The target was the FAD assembly factor SdhE: MNDNDSPAHRLARMKFRAWHRGTREADYMIGCFFDTRHAGWDAAALDWFERLLEEDDVDIMAWALGTQPVPAAFEGPEMDAMRRLDYVDIPR

The starting design was an antibody Fv, with its heavy chain (HC) and light chain (LC) each numbered sequentially: VH: QVQLVQSGAEVKKPGSSVKVSCKASGYRFFLLAIHWVRQAPGQGLEWMGEIFIAIGDTDYNQRFKGRVTITADESTSTAYMELSSLRSEDTAVYYCARYDYSEGVNKLIWGQGTLVTVSS VL: DIVMTQTPLSLSVTPGQPASISCRSSQSLDDDWSPTKLHWYLQKPGQSPQLLIYEASNRLSGVPDRFSGSGSGTDFTLKISRVEAEDVGVYYCMQDKYDSLTFGQGTKLEIK

A model of the two together, with the target as the first chain:
């Protein structure tokens, strides 16, 4: 196992990828979800999110917003949480 | 299907202000950006700015020198664009637009446009 | 500030003949981690703009296969293999990579 695969490096890479999607609206959706939820994730949830980051943003956004059905490969409690949309940072 | 319905055409005098509304339907929550784009007669499309309603964040094209203000009312799913100190060159069709992810593509959907005519 | 430059600004085409429209951006629209942020819209007379080609080369569902897009980086092309009367209007390239929407000047297509 090399240093790039350490738990801390993996999390840093996931955070970077979550916030650098290429549009502000995808950055906010995916980045805010990671930042608010990852501390409570077990290994399976981390694996799920890392797989999600490989998908196209238009698909991720459609699943989260409910405008297209979630594929079986991504169904589960993490996607259910993402679809609640209560984690987008709203200035107060 | 998401629709954007804009307020009706307006005739304004130079120096006054106009406020155009854009009501989004088809979604319960207004979590995404609303963009404003205008088109003067015979001219191309000019981006004016955007609002991210969920975050309350706005961004403006500096060419309007602080004359544009974009706001939103989440409870009515309505965005607003106000352009002040109107000049004759502000005569244009004003569009609102937002991304729609329902077809698995990054597609803008547009309001029907609002003609604003500035004349004496 | 990103500049999008279209050429030509107008085309007059005999029905059945091909048409080609070029779009150049002042900065690359490619990204190692996401699809190319270059799109083509058609504004038919009296209508709002409609998406034709997304991410440089993908036709939106329902767009005839006589439309094709190509290119990468800073240079992009929209082609119509056989122009039809319904294709009249103004064609715009648009970028959305840099947190604003920037359109080219538009290319007006007319039938000869």
């Amino acid at each position: 196992m090399n240093d790039n695969d350490s738990p801390a490096h993996r999390l840093a890479r996931m955070k970077f990828r979550a916030w650098h999607r290429g549009t502000r609206e995808a950055d906010y959706m995916i980045g805010c979800f990671f930042d608010t939820r990852h501390a409570g994730w077990d290994a399976a949830a981390l694996d799920w999110f890392e797989r999600l980051l490989e998908e196209d943003d238009v698909d991720i956004m459609a699943w989260a917003l409910g405008t297209q059905p979630v594929p079986a490969a991504f169904e589960g409690p993490e996607m259910d949480a993402m679809r609640r949309l209560d984690y987008v940072d709203i200035p107060r | 299907q998401v629709q954007l319905v804009q307020s009706g055409a307006e005739v304004k005098k130079p120096g006054s202000s106009v406020k155009v509304s854009c009501k989004a339907s088809g979604y319960r929550f207004f979590l995404l950006a609303i963009h404003w784009v205008r088109q003067a007669p015979g001219q191309g499309l000019e981006w004016m700015g955007e609002i991210f309603i969920a975050i309350g964040d706005t961004d403006y094209n500096q060419r309007f020198k602080g004359r544009v203000t974009i706001t939103a009312d989440e409870s009515t799913s309505t965005a607003y664009m106000e352009l002040s100190s109107l000049r004759s060159e502000d005569t244009a069709v004003y569009y609102c637009a937002r991304y729609d992810y329902s077809e698995g593509v990054n597609k803008l959907i547009w309001g029907q446009g609002t003609l604003v005519t500035v004349s004496s | 500030d990103i500049v999008m430059t279209q050429t030509p600004l107008s085309l007059s085409v005999t029905p059945g003949q091909p048409a080609s429209i070029s779009c150049r951006s002042s900065q690359s629209l490619d990204d190692d981690w996401s699809p190319t942020k270059l799109h083509w819209y058609l504004q038919k007379p009296g209508q709002s703009p409609q998406l034709l080609i997304y991410e440089a080369s993908n036709r939106l569902s329902g767009v005839p296969d006589r439309f094709s897009g190509s290119g990468s980086g800073t240079d992009f092309t929209l082609k119509i293999s056989r122009v039809e009367a319904e294709d009249v209007g103004v064609y715009y390239c648009m970028q959305d990579k840099y947190d604003s929407l920037t359109f080219g000047q538009g290319t007006k297509l007319e039938i000869k």

All structures and effects reported here were computed predictions, and none was measured.

## Variant 1: HC 30 and 31

With HC Phe30Arg and HC Leu31Val, both in CDR-H1, predicted binding was stronger than in the starting design. HC Phe30 had made no lasting contact, whereas the arginine formed a salt bridge with target Asp89. The smaller valine still packed against target Leu85, as leucine had. The new charge pair was the likelier source of the gain, although neither replacement was tested alone. This variant became the template, the design on which further replacements were made.

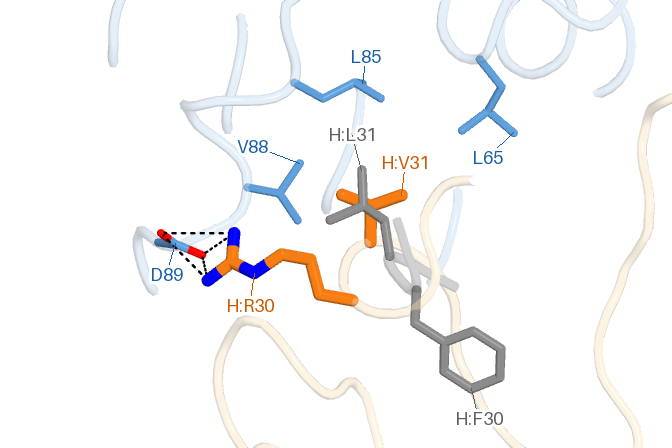
HC Phe30Arg and Leu31Val near target Leu85 and Asp89, with old side chains in gray, new ones in orange and target residues in blue. In every panel, a dashed line is a polar contact in that particular model; the description keeps to bonds found in a majority of the models.

## Variant 2: HC 55 and LC 99

The variant carrying HC Ile55Trp and LC Asp99Tyr was predicted to bind far less tightly than the template and was discarded. In CDR-H2, isoleucine had rested on target Tyr28 and Asp89, but tryptophan lay against Met29, Val88 and Ile90. The CDR-L3 tyrosine kept contact with target Arg24, reached Thr23 and hydrogen-bonded to Asp27. Meanwhile, target Glu25 lost its hydrogen bond to HC Tyr101 and lay close to the like charge of HC Glu50, which probably outweighed the added contacts.

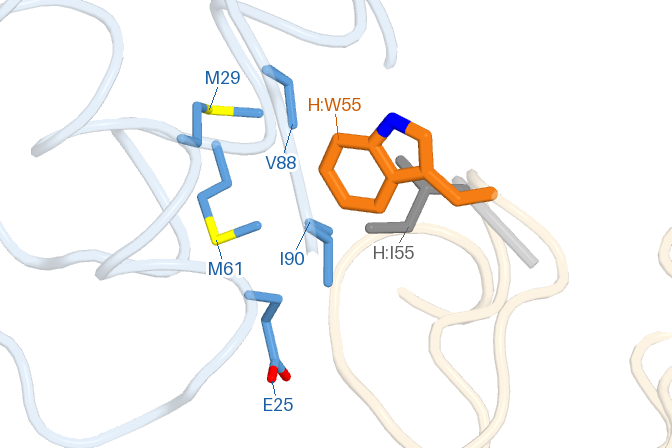
HC Ile55Trp near target Met29, Val88 and Ile90, with the template laid onto the new pose.

## Variant 3: HC 58 and 102

HC Thr58Asp and HC Ser102Leu left the predicted grip on the target about the same, and neither was kept. The CDR-H2 threonine had only grazed target Arg24, and aspartate found no steady partner. In CDR-H3, serine had packed against target Thr67 and made a backbone hydrogen bond to Gln68, while leucine merely brushed both. Those contacts apparently contributed little.

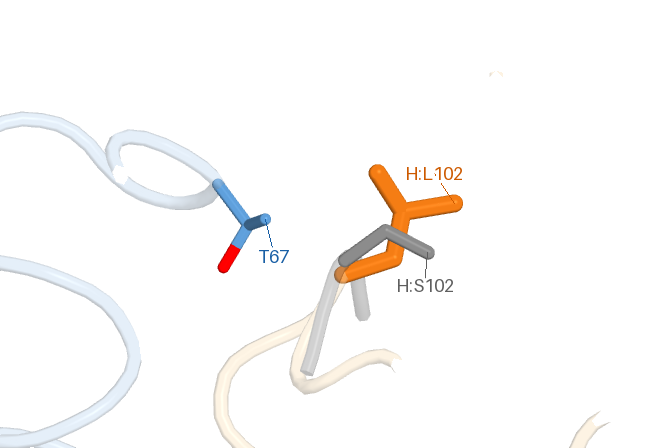
HC Ser102Leu beside target Thr67.

## Variant 4: HC 31 and 54

Against the template, HC Val31Phe with HC Ala54Lys gave much weaker predicted binding and was rejected. The valine had packed against target Leu85, and the CDR-H2 alanine had just reached Val88 and Asp89. The variant could not be placed reliably, so its contacts were unknown. Two larger side chains may have crowded this target loop, despite the prospect of pairing lysine with an aspartate.

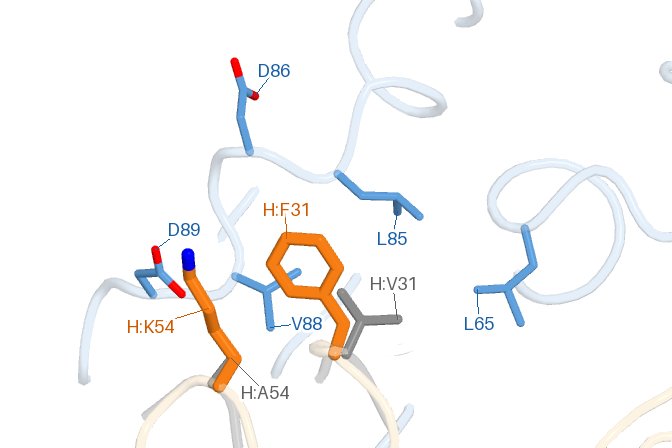
HC Val31Phe and Ala54Lys, laid onto the template's pose near target Leu85, Val88 and Asp89.

## Variant 5: HC 32 and 104

A variant with HC Leu32Glu and HC Gly104Arg was expected to bind far less tightly than the template, which was retained. The CDR-H1 leucine had packed against target Glu25 and Leu65, and the CDR-H3 glycine had skimmed Val58, Asp59 and Gln68. No dependable complex emerged. Glutamate would plausibly repel target Glu25 and suit Leu65 poorly, while arginine would need room that glycine had not.

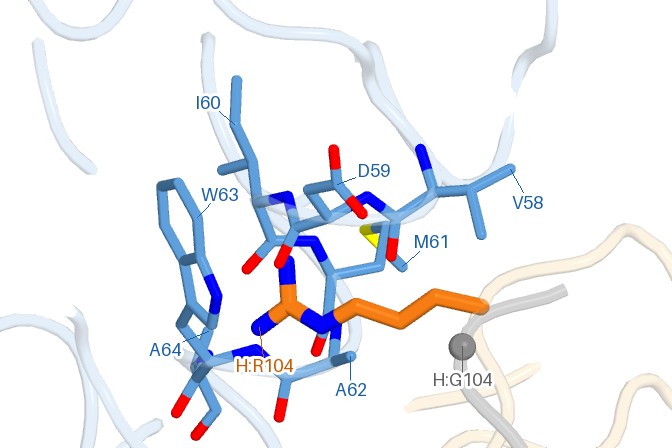
HC Gly104Arg, laid onto the template's pose near target Val58 to Ala64.

## Variant 6: HC 52 and 101

After HC Phe52Asn and HC Tyr101Trp, the modelled grip was far looser, and both were dropped. In CDR-H2, Phe52 had lain across target Arg24, Glu25 and Tyr28. In CDR-H3, Tyr101 had covered Val58, Met61, Ala62 and Leu65 on a target helix, with a hydrogen bond to Glu25 and a backbone one to Thr67. The new binding position was uncertain, but asparagine lacked the broad ring and tryptophan lacked the hydroxyl, so either could have been responsible.

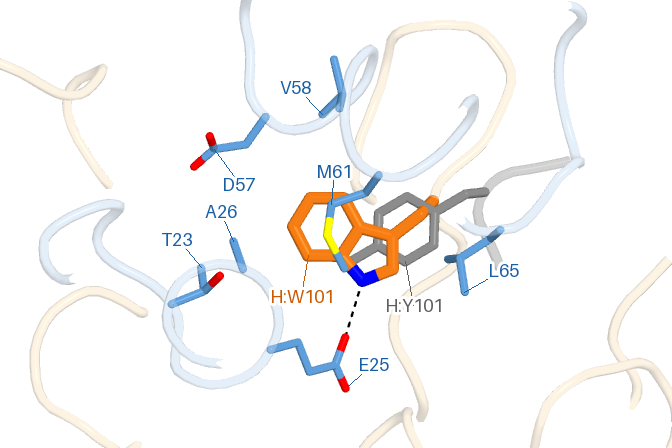
HC Tyr101Trp near target Glu25, Val58, Met61 and Leu65.

## Variant 7: HC 52 and 101

HC Phe52Tyr with HC Tyr101His was weaker than the template in predicted binding and was not adopted. HC Tyr52 met the same target residues as phenylalanine had. HC His101 still packed against target Val58 and Met61, but lost Ala62, Leu65 and the hydrogen bonds to Glu25 and Thr67. The smaller, more polar ring at HC 101 was therefore the more likely cause.

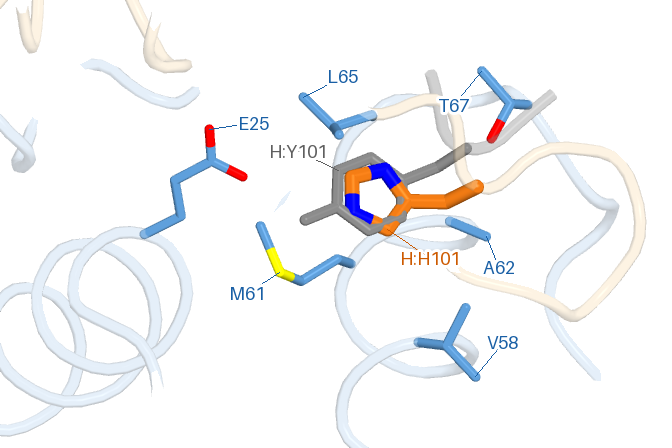
HC Tyr101His among target Glu25, Val58, Met61, Ala62, Leu65 and Thr67.

## Variant 8: HC 32 and 52

The HC Leu32His and HC Phe52Leu variant was computed to bind much less tightly than the template and was set aside. Both original residues had packed against target Glu25, the leucine also meeting Leu65 and the phenylalanine Arg24 and Tyr28. With no trustworthy pose, the cause could only be inferred: a polar ring at HC 32 and a smaller side chain at HC 52 may have disrupted this close packing.

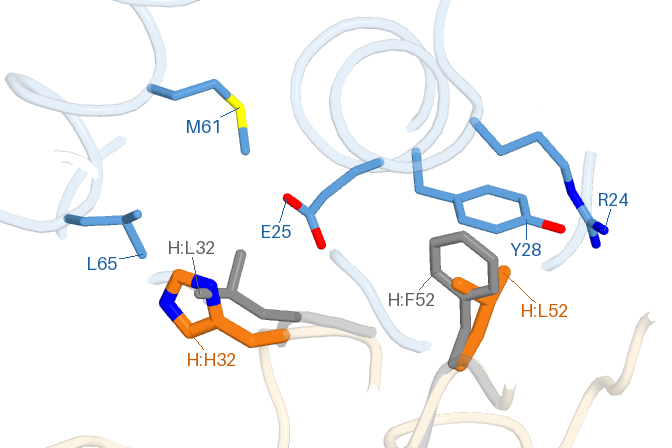
HC Leu32His and Phe52Leu, laid onto the template's pose near target Arg24, Glu25, Tyr28 and Leu65.

## Variant 9: HC 55 and 101

HC Ile55Trp and HC Tyr101Arg made the predicted grip far looser, so the template stood. No reliable placement was found. A flexible, charged arginine was probably a poor substitute for a flat ring on the hydrophobic helix face around target Met61. Tryptophan may also have been too bulky for the isoleucine's place beside target Tyr28.

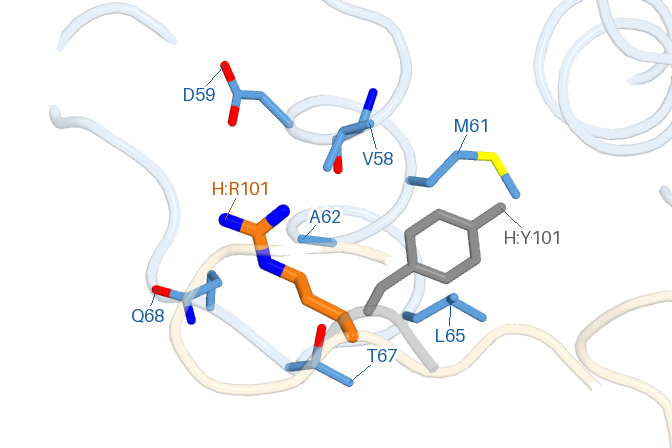
HC Tyr101Arg, laid onto the template's pose near target Val58, Met61, Ala62 and Leu65.

## Variant 10: HC 57 and 99

Compared with the template, HC Asp57Ile with HC Tyr99Asn had weaker predicted binding and was not kept. The CDR-H2 aspartate had formed a salt bridge with target Arg24 and a hydrogen bond to Tyr28. Isoleucine could make neither and only grazed Tyr28. The CDR-H3 asparagine packed more closely against target Glu25 than tyrosine had, but HC Tyr101 lost its backbone hydrogen bond to target Thr67. The missing polar interactions offered the simplest explanation.

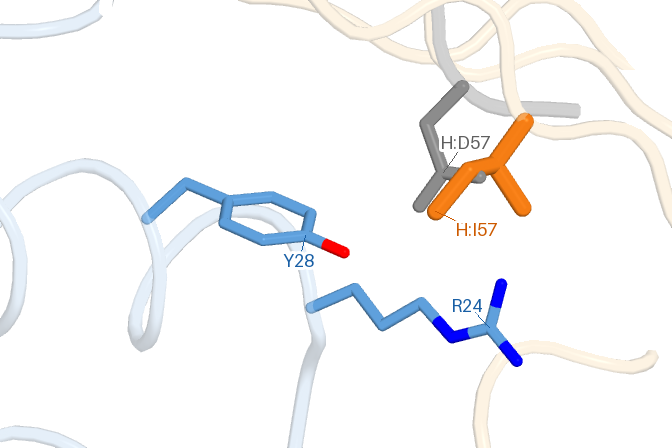
HC Asp57Ile beside target Arg24 and Tyr28.

## Variant 11: HC 28 and 32

With HC Arg28Gly and HC Leu32Asp, both in CDR-H1, the antibody was predicted to bind far less tightly, and the template was retained. The arginine had rested on target Leu65 and Leu85, and the leucine on Glu25 and Leu65. The variant had no well-defined pose. Glycine removed a packing side chain, while aspartate presumably put a negative charge next to target Glu25.

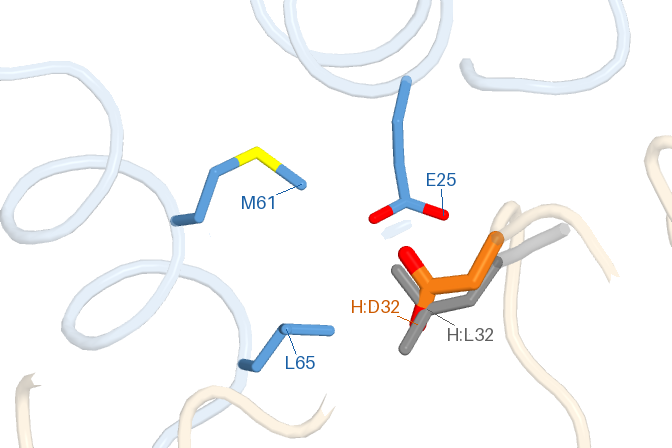
HC Leu32Asp, laid onto the template's pose near target Glu25, Met61 and Leu65.

## Variant 12: HC 28 and LC 33

HC Arg28Gly and LC Trp33Tyr tightened the predicted grip, and both entered the template. Glycine gave up the arginine's packing, and the CDR-L1 tyrosine kept tryptophan's contact with target Arg17 but not Phe16. Packing was also lost between HC Val31 and target Leu85, and between LC Asp99 and target Arg24. These losses did not explain the gain. Since glycine was tolerated here, however, HC Leu32Asp was the probable liability in variant 11.

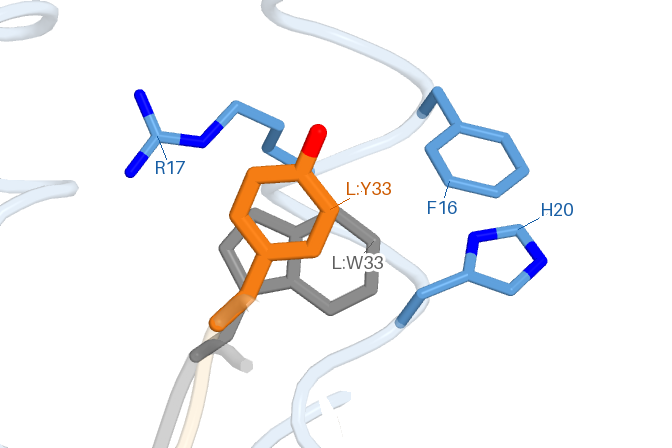
LC Trp33Tyr near target Phe16, Arg17 and His20.

## Variant 13: HC 59 and 99

HC Asp59Glu with HC Tyr99His was roughly equivalent to the template in predicted binding and was not carried forward. In CDR-H2, the longer glutamate added a salt bridge to the existing packing against target Arg24. Histidine packed against and hydrogen-bonded to target Glu25, which tyrosine had scarcely reached. Both target residues already had polar partners, and the new bonds may only have repaid the cost of displacing water.

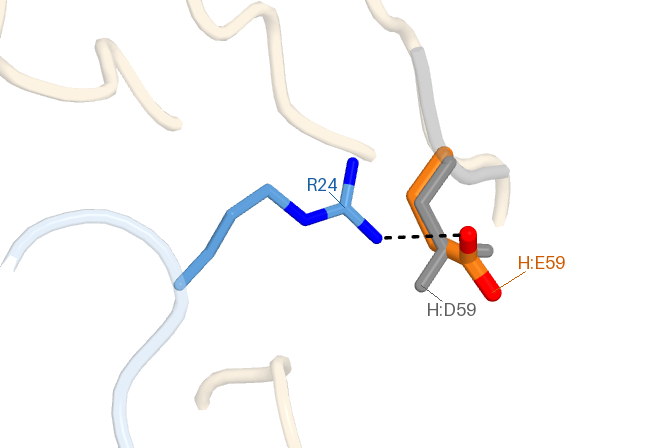
HC Asp59Glu beside target Arg24.

## Variant 14: HC 50 and 55

The variant with HC Glu50Gln and HC Ile55Trp, both in CDR-H2, was expected to bind less tightly than the template and was dropped. Neutral glutamine lost the salt bridge to target Arg24 and hardly touched it, although LC Asp99 gained a bridge to that arginine. Tryptophan kept contact with target Tyr28 and exchanged Asp89 for Cys32, Val88 and Ile90. The lost charge, the added bulk or both could have caused the decline.

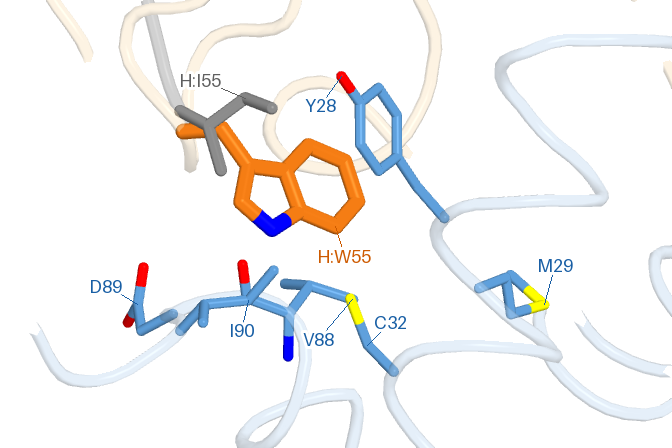
HC Ile55Trp among target Tyr28, Cys32, Val88 and Ile90.

## Variant 15: HC 106 and LC 96

With HC Asn106Arg and LC Asp96His, the modelled grip was tighter than before, and this variant became the template. The CDR-H3 asparagine had packed against target Val58, whereas arginine lay against Thr23 and formed a salt bridge with Glu25. LC 96, in CDR-L3, stayed in only marginal contact. Elsewhere, HC Ile55 and Ser102 gained packing against target Val88 and Thr67, respectively, while HC Tyr101 and LC Tyr33 lost packing against target Glu25 and Arg17. The salt bridge was a plausible source of the gain, but its effect was not isolated.

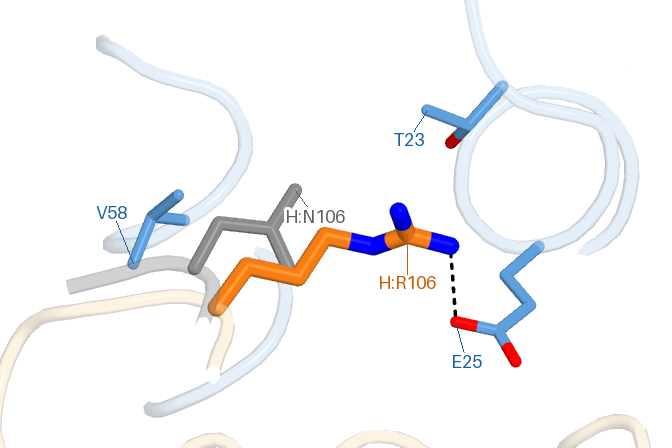
HC Asn106Arg near target Thr23, Glu25 and Val58.

## Variant 16: HC 52 and LC 96

Relative to the template, HC Phe52Ala with LC His96Tyr gave far weaker predicted binding and was rejected. Alanine kept contact with target Glu25 but lost Arg24 and Tyr28, and the antibody took a different pose. The LC tyrosine brushed target Gly22 where histidine had brushed Thr23. Removal of the HC 52 ring seemed the larger disturbance, in keeping with variants 6 and 8.

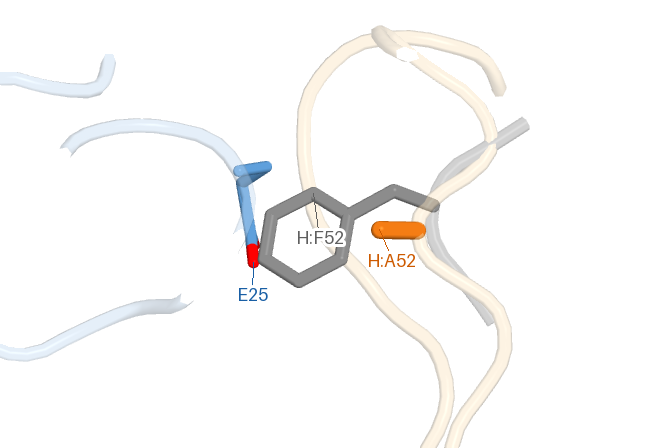
HC Phe52Ala beside target Glu25, with the template laid onto the new pose.

## Variant 17: LC 37 and 99

The LC Lys37Tyr and LC Asp99Ser variant was predicted to bind about as tightly as the template, which was retained. The CDR-L1 tyrosine preserved lysine's packing against target Gly22 and added a hydrogen bond to the His20 backbone. Serine gave up the aspartate's packing against target Arg24 and its hydrogen bond to that residue's backbone. Gain and loss may have cancelled, although a change of pose made this uncertain.

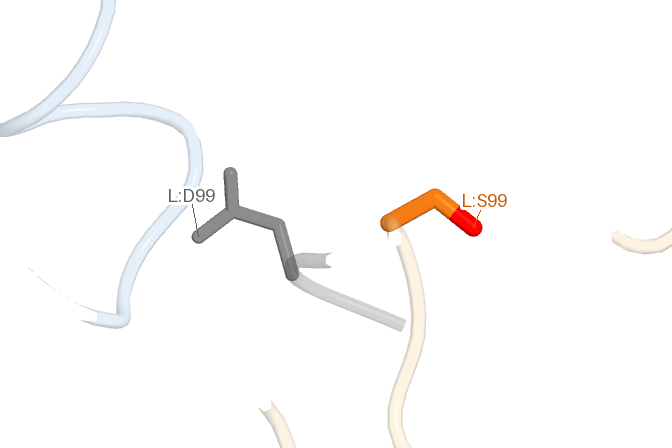
LC Asp99Ser, with the template laid onto the new pose and no target residue near enough to draw.

## The final design

Variant 15 was the best of the series, with far stronger predicted binding than the starting design. It carried HC Arg28Gly, Phe30Arg, Leu31Val and Asn106Arg, together with LC Trp33Tyr and Asp96His.

Its sequence was: VH: QVQLVQSGAEVKKPGSSVKVSCKASGYGFRVLAIHWVRQAPGQGLEWMGEIFIAIGDTDYNQRFKGRVTITADESTSTAYMELSSLRSEDTAVYYCARYDYSEGVRKLIWGQGTLVTVSS VL: DIVMTQTPLSLSVTPGQPASISCRSSQSLDDDYSPTKLHWYLQKPGQSPQLLIYEASNRLSGVPDRFSGSGSGTDFTLKISRVEAEDVGVYYCMQHKYDSLTFGQGTKLEIK

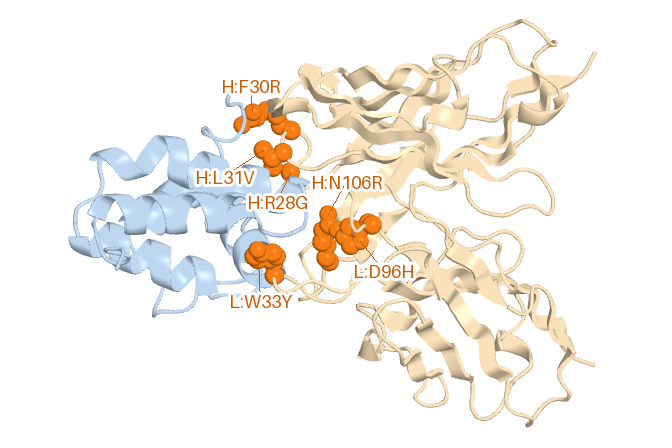
The whole final complex, with the target in pale blue, the antibody in pale orange and side chains that differ from the start as orange spheres.

## What the predictions favored

The predictions favored complementary charges at three target residues. Target Arg24 paired with the acids HC Glu50 and Asp57, and target Asp89 with HC Arg30. Target Glu25 took a salt bridge from HC Arg106 and hydrogen bonds from HC Tyr101 and the HC Ala33 backbone. Extra bonds from HC 59 and 99 brought no evident benefit.

Around these charges, the predictions favored well-fitted hydrophobic side chains: phenylalanine at HC 52 across target Arg24, Glu25 and Tyr28, tyrosine at HC 101 along the target helix from Val58 to Leu65, and leucine at HC 32 between target Glu25 and Leu65. Compact nonpolar residues at HC 31, 54 and 55 suited the target loop around Leu85 and Val88.

Because replacements came in pairs, the warnings were strongest where they recurred. Predicted binding fell whenever HC 32 became polar or acidic, HC 52 lost its ring, HC Tyr101 was replaced or HC 55 became tryptophan. On thinner evidence, the predictions also argued against enlarging HC 31 and 54 together, and against removing the negative charge at HC 50 or 57.